# Substitutions at an Antibody–Racemase Interface

The target is an alanine racemase C-terminal domain-containing protein from Bacteroidota.

Target sequence: MLQRPSVIATVRIGYADGYPRQLGNGIGHMWLHGQTAPVVGNVCMDMTMLDVTDLPAVQPGDGVEVFGDHISIQQVASWCHTITYEIMTGISQRVKRVYVEAE

Starting antibody, heavy and light chains: VH: QVQLVQSGAEVKKPGASVKVSCKASGYTSTRDVIHWVRQAPGQRLEWMGWIAINRNRTKYSQKFQGRVTITRDTSASTAYMELSSLRSEDTAVYYCAGTGGSSDRLQVFDYWGQGTLVTVSS VL: DIQMTQSPSTLSASVGDRVTITCRASQSVITSLAWYQQKPGKAPKLLIYDASKLHSGVPSRFSGSGSGTEFTLTISSLQPDDFATYYCQQANRPPYTFGQGTKVEIK

Predicted complex (target, then binder):
Amino acid sequence: MLQRPSVIATVRIGYADGYPRQLGNGIGHMWLHGQTAPVVGNVCMDMTMLDVTDLPAVQPGDGVEVFGDHISIQQVASWCHTITYEIMTGISQRVKRVYVEAE
Amino acid sequence: QVQLVQSGAEVKKPGASVKVSCKASGYTSTRDVIHWVRQAPGQRLEWMGWIAINRNRTKYSQKFQGRVTITRDTSASTAYMELSSLRSEDTAVYYCAGTGGSSDRLQVFDYWGQGTLVTVSS
Amino acid sequence: DIQMTQSPSTLSASVGDRVTITCRASQSVITSLAWYQQKPGKAPKLLIYDASKLHSGVPSRFSGSGSGTEFTLTISSLQPDDFATYYCQQANRPPYTFGQGTKVEIK
Repeated sequence: MLQRPSVIATVRIGYADGYPRQLGNGIGHMWLHGQTAPVVGNVCMDMTMLDVTDLPAVQPGDGVEVFGDHISIQQVASWCHTITYEIMTGISQRVKRVYVEAE
Repeated sequence: QVQLVQSGAEVKKPGASVKVSCKASGYTSTRDVIHWVRQAPGQRLEWMGWIAINRNRTKYSQKFQGRVTITRDTSASTAYMELSSLRSEDTAVYYCAGTGGSSDRLQVFDYWGQGTLVTVSS
Repeated sequence: DIQMTQSPSTLSASVGDRVTITCRASQSVITSLAWYQQKPGKAPKLLIYDASKLHSGVPSRFSGSGSGTEFTLTISSLQPDDFATYYCQQANRPPYTFGQGTKVEIK
């Protein structure tokens, strides 16, 4: 069976910013280009990788919603099996939106 | 404003292939994406796949994987959709559709070609 | 695949009527939902994207609302040009699926 080709984008948010490590390996998603893209691999200290294979034309500088109007904080809490208050106290508000790094 | 002009109607026999062209009036951005969507008589629209023109990347609906090939010729501002192993169920109007170039809706179809009727009959 | 179901399938209305068409997704598409108008023999025309944003050049009598799995298209005062078939389309992830359509007919 042929393995699916993958296109990976890197965003500058990691567990040092309070992004939960539990969201790695396909559990967490972010919003980009009107779609969700899953987190792939581990949440690193200062970066996270997204599988953008299903999104055409992703480029460095593209805005990514970590949480906000599309990915709710309630959704993030649900992925972590916890309440919204714990997510809000742990994650920096400056990282609601991040940007695709150069690949 | 971009216009998409498609090749003319075709009549094919089962088992044959068809290749429909879609010529754009010009490039609009590095994010140009052409989608292919078909509509059988009296049926809903059905997405077949996209091509990201600048990066020459494709994505196909699983239903058509193995039978559909989407390509492009940037020098001619033209995308192509080839569907092989045709069956009578493939009789439909085939549309190419483009996006508005905005990064927040590259999977919403801002403008459409006129459609190409492909009839598959024995 | 995300299944899109529209209701009603057919609707008879008079000029000036308020028309509401609904679209239900089998899974959440957040706000990645578009509405199209199609007349016989013509390509579809984009009306609404991102659930509620009006596409350029579309009359303000068209509006969209909803999120998650339930969405509506509303025509506040039906005009003669609005007799057509309407489709919703989810844009959240491939395959980008369409509803079965709602035909708006003159009463």

Every structure and every effect on binding described here is computed, not measured: each call reflects how a structure prediction model scored the interface. Residues are numbered sequentially along each chain.

## 1. Heavy-chain Ala52 to Lys and light-chain Tyr96 to Gly

When heavy-chain Ala52 to Lys and light-chain Tyr96 to Gly are applied together, contact with the target should weaken greatly, by prediction, so the parent sequence stays as it was. Heavy-chain Ala52, in CDR-H2, lies lightly against target Pro56 and Ala57. Light-chain Tyr96, in CDR-L3, packs on target Gln35 and hydrogen-bonds to it. With both changes the model finds no dependable placement for the antibody. Glycine has no side chain to replace the tyrosine's contacts, and lysine brings bulk and charge to a small nonpolar spot; either could plausibly contribute, and the trial does not separate them.

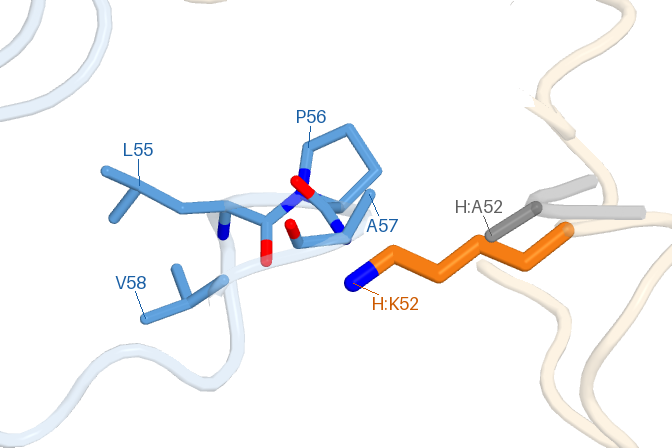
Heavy-chain Ala52 to Lys, laid onto the earlier design's pose, with target residues Leu55, Pro56, Ala57 and Val58. Throughout, dashed lines are the polar contacts of just the one model drawn; the description keeps to bonds found in a majority of the models.

## 2. Light-chain Ile30 to Thr

Computed light-chain Ile30 to Thr vs. the parent sequence; predicted outcome negative for binding. The parent keeps its isoleucine. In CDR-L1, Ile30 packs on target Trp31 and His70, whereas Thr30 only grazes Trp31. Light-chain Asp50 gains a hydrogen bond to His70, without rescuing the prediction. The likely reason is that threonine, smaller and more polar, offers less nonpolar surface to this part of the target.

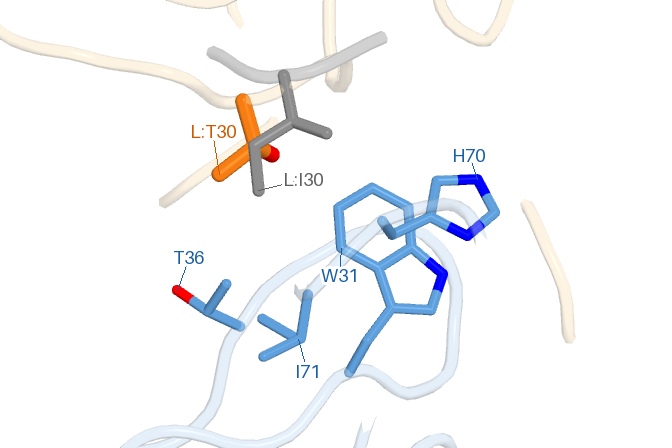
Light-chain Ile30 to Thr, with target residues Trp31, Thr36, His70 and Ile71.

## 3. Heavy-chain Asp104 to Ser

Owing to heavy-chain Asp104 to Ser, the complex is predicted to stay about as it was, and the substitution is not carried forward. Residue 104, in CDR-H3, makes only slight contact with target His33 and Gly34, whether it is aspartate or serine. Elsewhere, heavy-chain Arg31 loses a hydrogen bond to Gln59 and heavy-chain Trp50 loses its packing on Asp54. The contacts do not explain why these losses leave the prediction level.

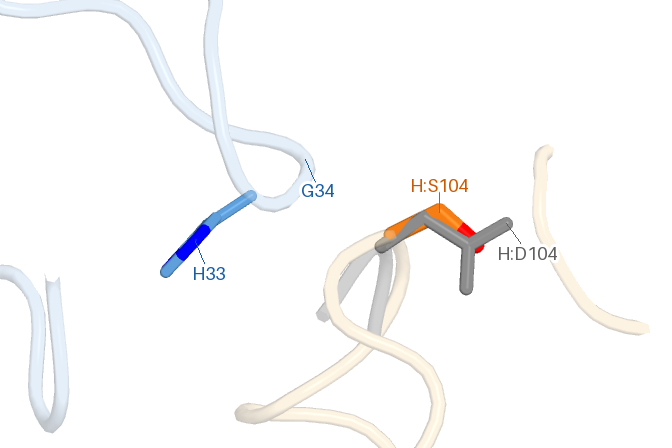
Heavy-chain Asp104 to Ser, with target residues His33 and Gly34.

## 4. Light-chain Asp50 to His and light-chain Asn92 to His

Bearing the light-chain Asp50 to His and Asn92 to His substitutions, the binder is predicted to bind the target with about unchanged strength; the parent sequence is retained. Asp50, in CDR-L2, lies only lightly against target His70, and His50 has no steady contact. At position 92, in CDR-L3, both asparagine and histidine sit lightly near Trp31, Gly34, Gln35 and Thr36. Light-chain Arg93 gains a hydrogen bond to Thr36, while heavy-chain Trp50 loses its packing on Asp54. Modest changes at lightly used positions may explain the level result.

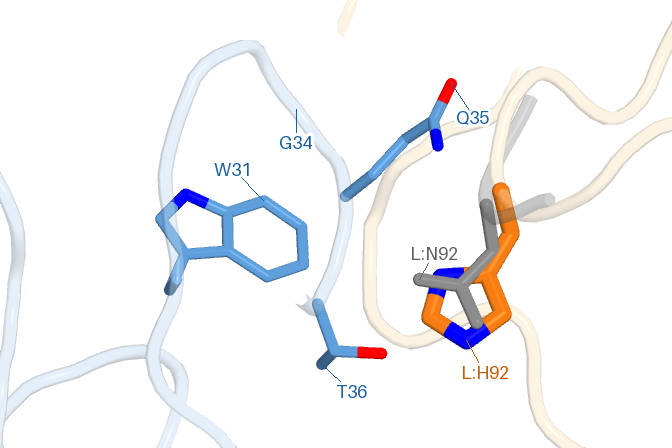
Light-chain Asn92 to His, with target residues Trp31, Gly34, Gln35 and Thr36.

## 5. Heavy-chain Lys59 to Asn and heavy-chain Gln107 to Thr

When heavy-chain Lys59 to Asn and Gln107 to Thr are applied, contact with the target should strengthen, by prediction, and both join the parent sequence. In CDR-H2, Lys59 forms a salt bridge with target Asp54 but lies close to the like-charged Arg4; Asn59 keeps a hydrogen bond to Asp54 without the positive charge. In CDR-H3, Gln107 hydrogen-bonds to the backbone of His33 and Gly34 and packs on Gln35. Thr107 gives up those bonds, but packs on Gln35 and Pro56. Light-chain Asn92 also gains a hydrogen bond to Thr36. The pair is not separated, so neither change can take the credit.

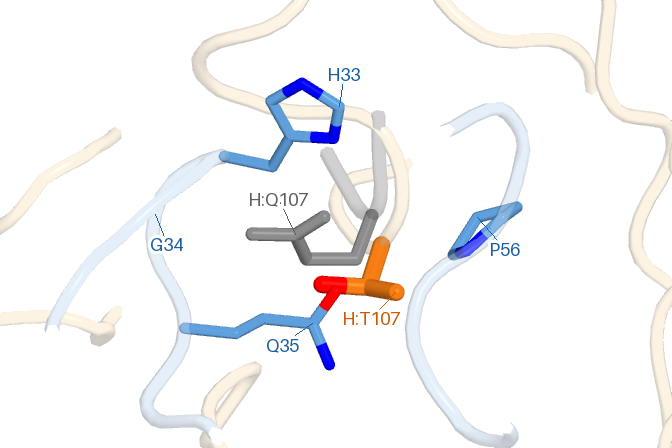
Heavy-chain Gln107 to Thr, with target residues His33, Gly34, Gln35 and Pro56.

## 6. Heavy-chain Arg31 to Leu with light-chain Ile30 to Ser, Asn92 to Ser and Pro94 to His

Computed heavy-chain Arg31 to Leu with light-chain Ile30 to Ser, Asn92 to Ser and Pro94 to His vs. the parent sequence; predicted outcome strongly negative for binding. None is kept. Arg31, in CDR-H1, forms a salt bridge with target Asp62 and hydrogen bonds to Gln59 and the backbone of Ala57; Leu31 has no steady contact. Light-chain Ser30 still packs on Trp31 and His70, Ser92 keeps only a backbone-to-backbone bond with Thr36, and His94 adds hydrogen bonds to Asp54. Leucine cannot replace arginine's charge, which may account for part of the loss, though four changes came together.

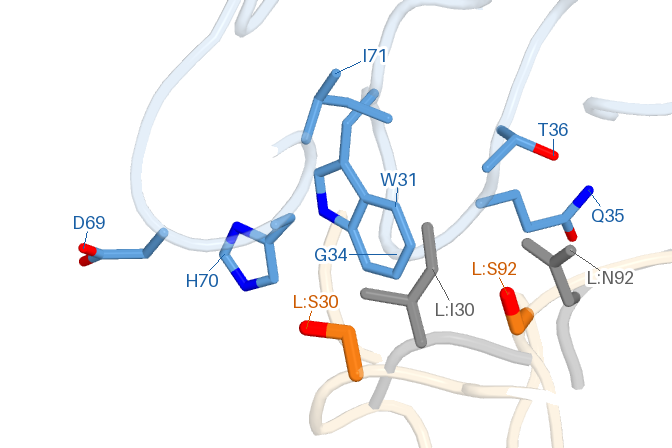
Light-chain Asn92 to Ser and Ile30 to Ser, with target residues Trp31, Gly34, Gln35, Thr36, Asp69, His70 and Ile71.

## 7. Heavy-chain Ser103 to Asn

Owing to heavy-chain Ser103 to Asn, the complex is expected to stay much as before, and the parent keeps serine. This CDR-H3 residue packs on target His33 in either form. Both side chains are polar and uncharged, which may be why the exchange matters little.

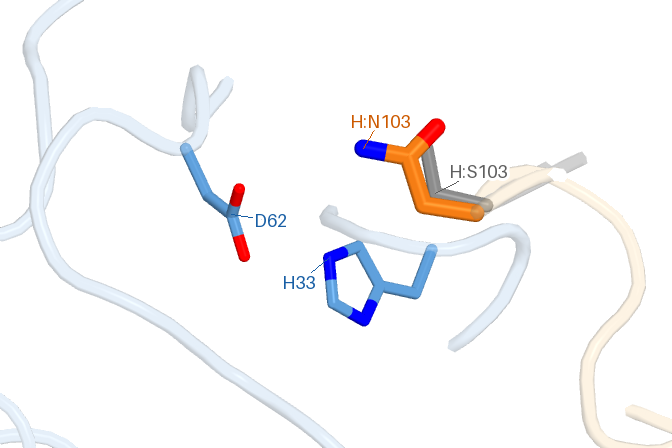
Heavy-chain Ser103 to Asn, with target residues His33 and Asp62.

## 8. Light-chain Ile30 to Tyr

Bearing the light-chain Ile30 to Tyr substitution, the binder is predicted to bind the target more strongly, and tyrosine enters the parent sequence. Ile30 packs on target Trp31 and His70; Tyr30 instead packs on Trp31, Thr36, Ile71 and Gln75. The larger aromatic side chain probably helps by covering more of this mixed surface. That reading agrees with trial 2, where the smaller threonine lost packing at the same position.

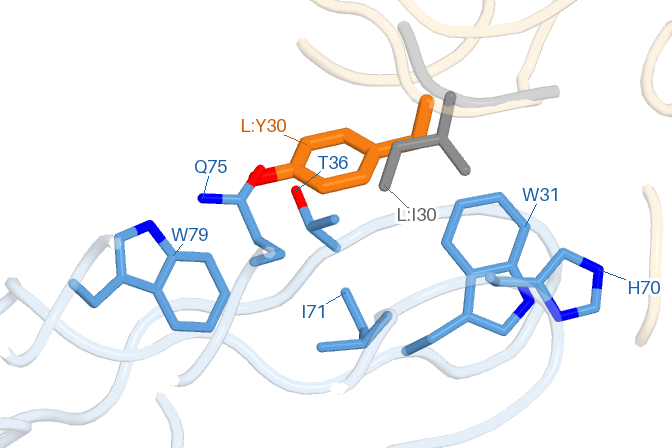
Light-chain Ile30 to Tyr, with target residues Trp31, Thr36, His70, Ile71, Gln75 and Trp79.

## 9. Heavy-chain Trp50 to Ile and heavy-chain Asp104 to Ser

When heavy-chain Trp50 to Ile and Asp104 to Ser are applied, contact with the target should weaken, by prediction, so neither is carried forward. In CDR-H2, Trp50 packs on target Asp54 and Pro56, while Ile50 reaches only Pro56. Ser104 gains a backbone-to-backbone hydrogen bond with Gly34. Nearby, heavy-chain Arg31 loses its contacts with Ala57, and Val33 its packing on Pro56. Isoleucine's smaller, non-aromatic side chain is a plausible cause, particularly as Asp104 to Ser alone was neutral in an earlier parent.

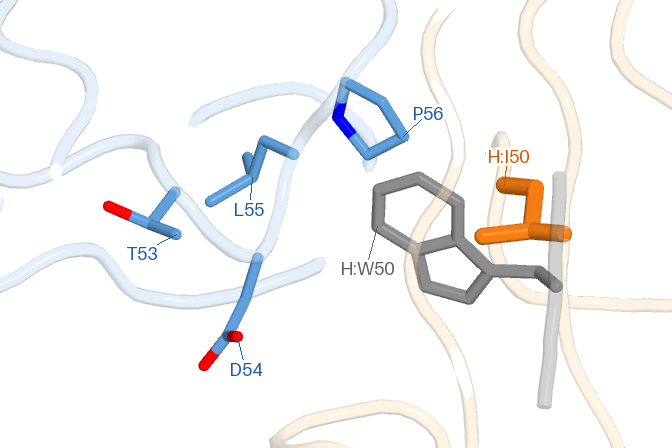
Heavy-chain Trp50 to Ile, with target residues Thr53, Asp54, Leu55 and Pro56.

## 10. Heavy-chain Asn59 to Lys, Leu106 to Tyr and Phe109 to Tyr with light-chain Asp50 to Thr

Computed heavy-chain Asn59 to Lys, Leu106 to Tyr and Phe109 to Tyr with light-chain Asp50 to Thr vs. the parent sequence; predicted outcome positive for binding. All four are adopted. Lys59 restores the salt bridge with target Asp54, again close to Arg4. In CDR-H3, Leu106 packs on His33 and Pro56, and Tyr106 extends this to Ala57; residue 109 has no steady contact before or after. Light-chain Asp50 gives up a hydrogen bond to His70, and Thr50 makes only slight contact. Tyrosine's larger surface at position 106 may help, but the four effects remain unseparated.

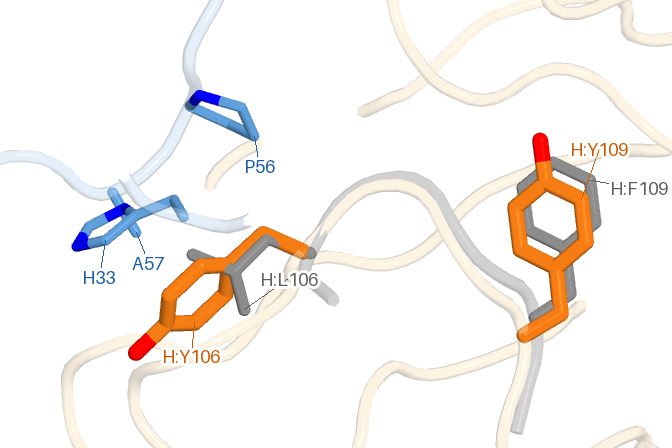
Heavy-chain Leu106 to Tyr and Phe109 to Tyr, with target residues His33, Pro56 and Ala57.

## 11. Heavy-chain Trp50 to Ser and heavy-chain Arg105 to Asp

Owing to heavy-chain Trp50 to Ser and Arg105 to Asp, the complex is predicted to weaken, and the parent is unchanged. Trp50 packs on target Pro56; Ser50 has no steady contact. Residue 105, in CDR-H3, stays on the fringe near His33. Heavy-chain Arg57 also loses its hydrogen bond to the backbone of Leu55. The loss of a large aromatic surface beside proline is a likely contributor, although the charge reversal at position 105 cannot be excluded.

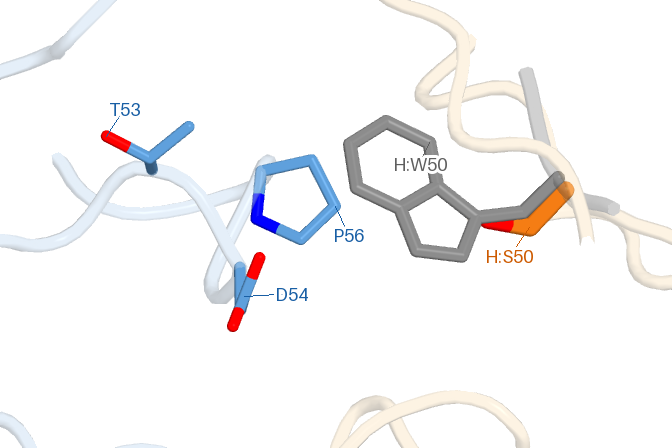
Heavy-chain Trp50 to Ser, with target residues Thr53, Asp54 and Pro56.

## 12. Heavy-chain Thr107 to His

Bearing the heavy-chain Thr107 to His substitution, the binder is predicted to bind the target less strongly, so threonine remains. Thr107 packs on target Gln35. His107 gains hydrogen bonds to Gln35 and the backbone of Asp54, yet heavy-chain Arg31 loses its bond to the backbone of Ala57, and Arg57 loses contacts with Val7 and Leu55. The bulkier histidine may disturb its neighbors more than its new bonds repay.

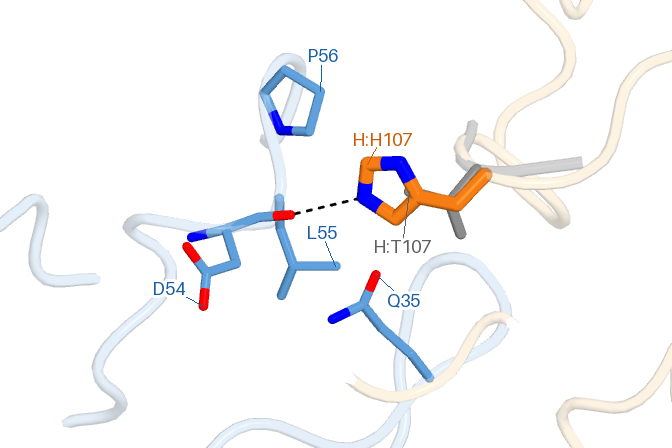
Heavy-chain Thr107 to His, with target residues Gln35, Asp54, Leu55 and Pro56.

## 13. Heavy-chain Arg105 to Leu

When heavy-chain Arg105 to Leu is applied, contact with the target should persist about unchanged, by prediction; the parent keeps arginine. Arg105 only skims target His33, while Leu105 packs on it. Meanwhile heavy-chain Asp104 loses its backbone-to-backbone hydrogen bond with Gly34. One small gain and one small loss may offset each other.

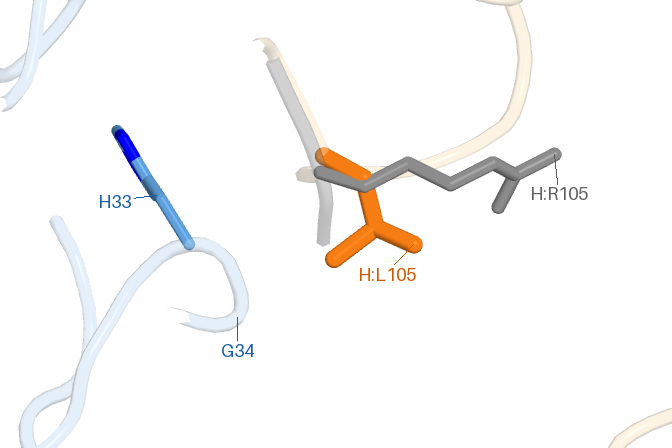
Heavy-chain Arg105 to Leu, with target residues His33 and Gly34.

## 14. Heavy-chain Trp50 to Tyr with light-chain Thr31 to Ile, Asn92 to Tyr and Tyr96 to His

Computed heavy-chain Trp50 to Tyr with light-chain Thr31 to Ile, Asn92 to Tyr and Tyr96 to His vs. the parent sequence; predicted outcome strongly negative for binding. The parent stands. The model no longer places the complex reliably, so no new contacts can be read. In the parent, Trp50 packs on target Pro56, light-chain Thr31 hydrogen-bonds to His70, Asn92 bonds to Gln35 and Thr36, and Tyr96 bonds to Gln35 and the backbone of Asp54. Isoleucine's side chain cannot hydrogen-bond as threonine's does, one possible factor among four.

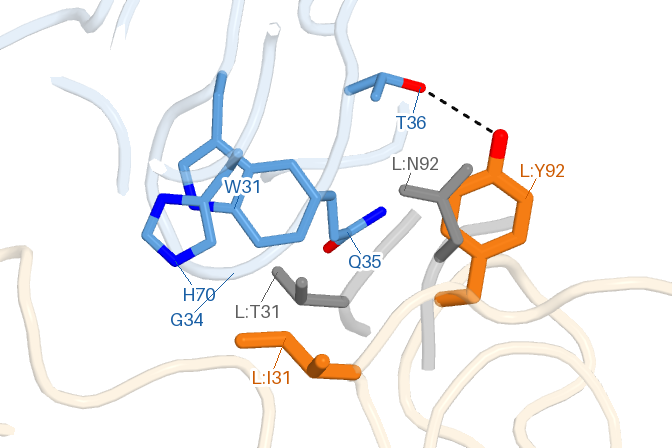
Light-chain Asn92 to Tyr and Thr31 to Ile, with target residues Trp31, Gly34, Gln35, Thr36 and His70.

## 15. Heavy-chain Val33 to Phe and light-chain Asn92 to Ser

Owing to heavy-chain Val33 to Phe and light-chain Asn92 to Ser, the complex is predicted to weaken greatly, and both are set aside. Val33, in CDR-H1, packs on target Pro56; Asn92 packs on Thr36 and bonds to it and to Gln35. Again no trustworthy pose emerges. Phenylalanine may be too bulky for valine's place, and serine's shorter side chain may not match asparagine's reach, but the pair leaves the cause open.

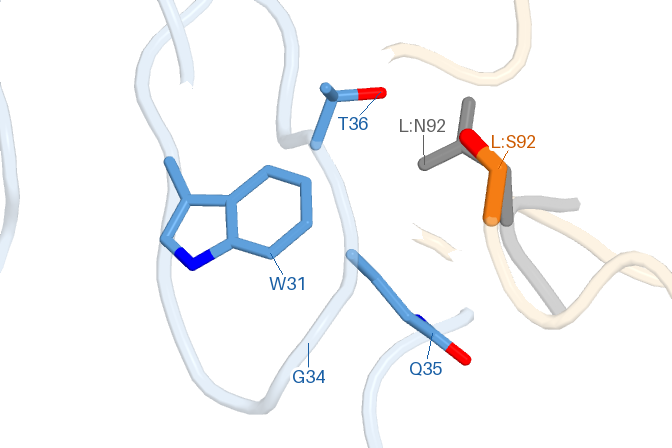
Light-chain Asn92 to Ser, with target residues Trp31, Gly34, Gln35 and Thr36.

## 16. Heavy-chain Ser103 to Gly and heavy-chain Arg105 to Phe

Bearing the heavy-chain Ser103 to Gly and Arg105 to Phe substitutions, the binder is predicted to bind the target with about unchanged strength, and the parent sequence is kept. Ser103 and Arg105 both touch target His33 only lightly. Gly103 loses that contact, and Phe105 retains it. Since little contact is at stake, a level prediction is unsurprising.

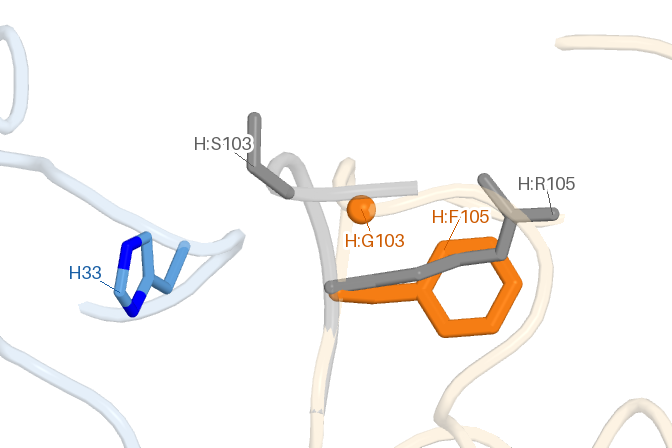
Heavy-chain Ser103 to Gly and Arg105 to Phe, with target residue His33.

## 17. Heavy-chain Ala52 to Asp and Tyr106 to Leu with light-chain Tyr30 to Ile and Thr50 to Asp

When heavy-chain Ala52 to Asp and Tyr106 to Leu are applied with light-chain Tyr30 to Ile and Thr50 to Asp, contact with the target should weaken, by prediction. The parent keeps all four of its residues. Asp52 gains a hydrogen bond to the backbone of target Ala57, but Leu106 packs only on His33, giving up Pro56 and Ala57. Light-chain Ile30 returns to Trp31 and His70, leaving Thr36, Ile71, Gln75 and Trp79. Replacing two tyrosines with smaller side chains plausibly costs packing, though the shares are unknown.

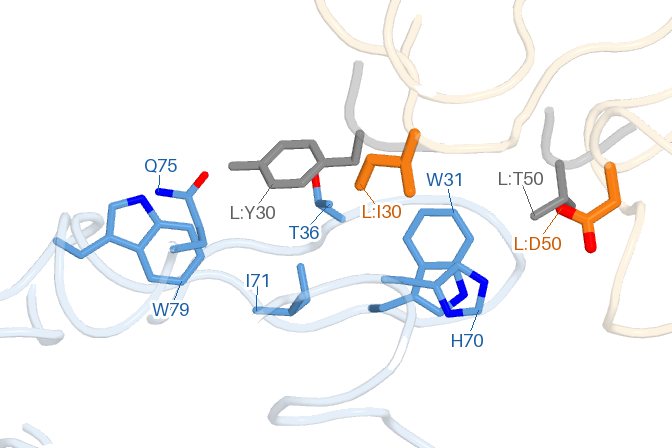
Light-chain Tyr30 to Ile and Thr50 to Asp, with target residues Trp31, Thr36, His70, Ile71, Gln75 and Trp79.

## 18. Heavy-chain Asp104 to Thr

Computed heavy-chain Asp104 to Thr vs. the parent sequence; predicted outcome about flat for binding. Aspartate is retained. Asp104 shares a backbone-to-backbone hydrogen bond with target Gly34, whereas Thr104 only brushes His33 and Gly34. Heavy-chain Arg55 also loses its bond to the backbone of Val58. The contacts do not show why the prediction holds level.

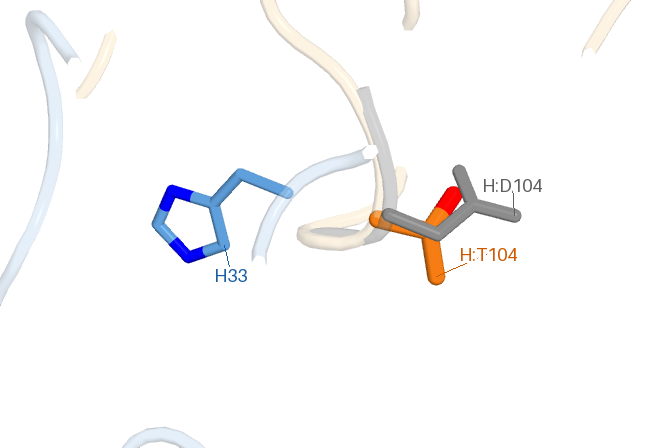
Heavy-chain Asp104 to Thr, with target residue His33.

## The best design and its lessons

The best design overall is the parent sequence set in trial 10, predicted to bind far more strongly than the starting antibody. It differs at heavy-chain Tyr106, Thr107 and Tyr109 and light-chain Tyr30 and Thr50. Whether it binds in reality is unknown.

Final antibody, heavy and light chains: VH: QVQLVQSGAEVKKPGASVKVSCKASGYTSTRDVIHWVRQAPGQRLEWMGWIAINRNRTKYSQKFQGRVTITRDTSASTAYMELSSLRSEDTAVYYCAGTGGSSDRYTVYDYWGQGTLVTVSS VL: DIQMTQSPSTLSASVGDRVTITCRASQSVYTSLAWYQQKPGKAPKLLIYTASKLHSGVPSRFSGSGSGTEFTLTISSLQPDDFATYYCQQANRPPYTFGQGTKVEIK

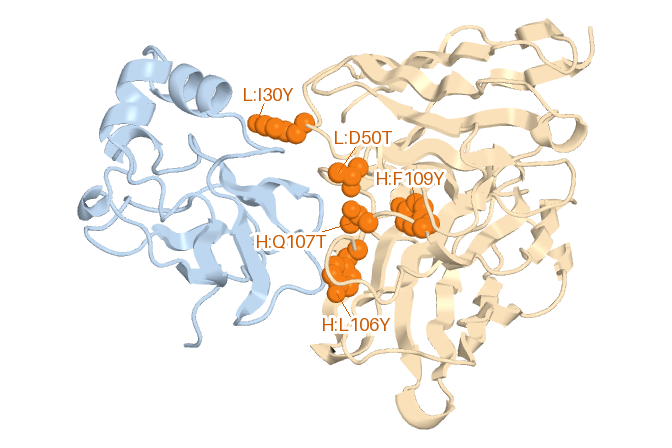
The whole final complex, target pale blue and binder pale orange, with side chains that differ from the start as orange spheres.

The predictions favor a large aromatic residue at light-chain position 30, against target Thr36, Ile71, Gln75 and Trp79. This is the clearest lesson: tyrosine improves on isoleucine, and threonine falls below it, each as a single change.

Around target Pro56, they favor keeping heavy-chain Trp50; isoleucine, serine and tyrosine all appear in weaker combinations, though never alone. Small Val33 and Ala52 are also best left in place, with the same caution. Tyrosine at position 106 looks favorable but is never isolated. At position 107, compact threonine is preferred to histidine in a direct test; its advantage over glutamine is entangled with a change at position 59, where both lysine and asparagine occur in improved designs.

The polar contacts to preserve are heavy-chain Arg31 with target Asp62, and light-chain Asn92 and Tyr96 with the Gln35 and Thr36 strand. Replacing Arg31 or Tyr96 occurs only in much weaker combinations. Asn92 tolerates histidine in the early parent, but serine and tyrosine appear only in strongly weakened groups.

Heavy-chain positions 103 to 105, near target His33 and Gly34, are permissive: most changes there are predicted to be neutral, so they offer little gain. What to avoid, on these predictions, is shrinking the aromatic side chains that cover the target, removing the arginine that faces Asp62, or crowding the small residues beside Pro56.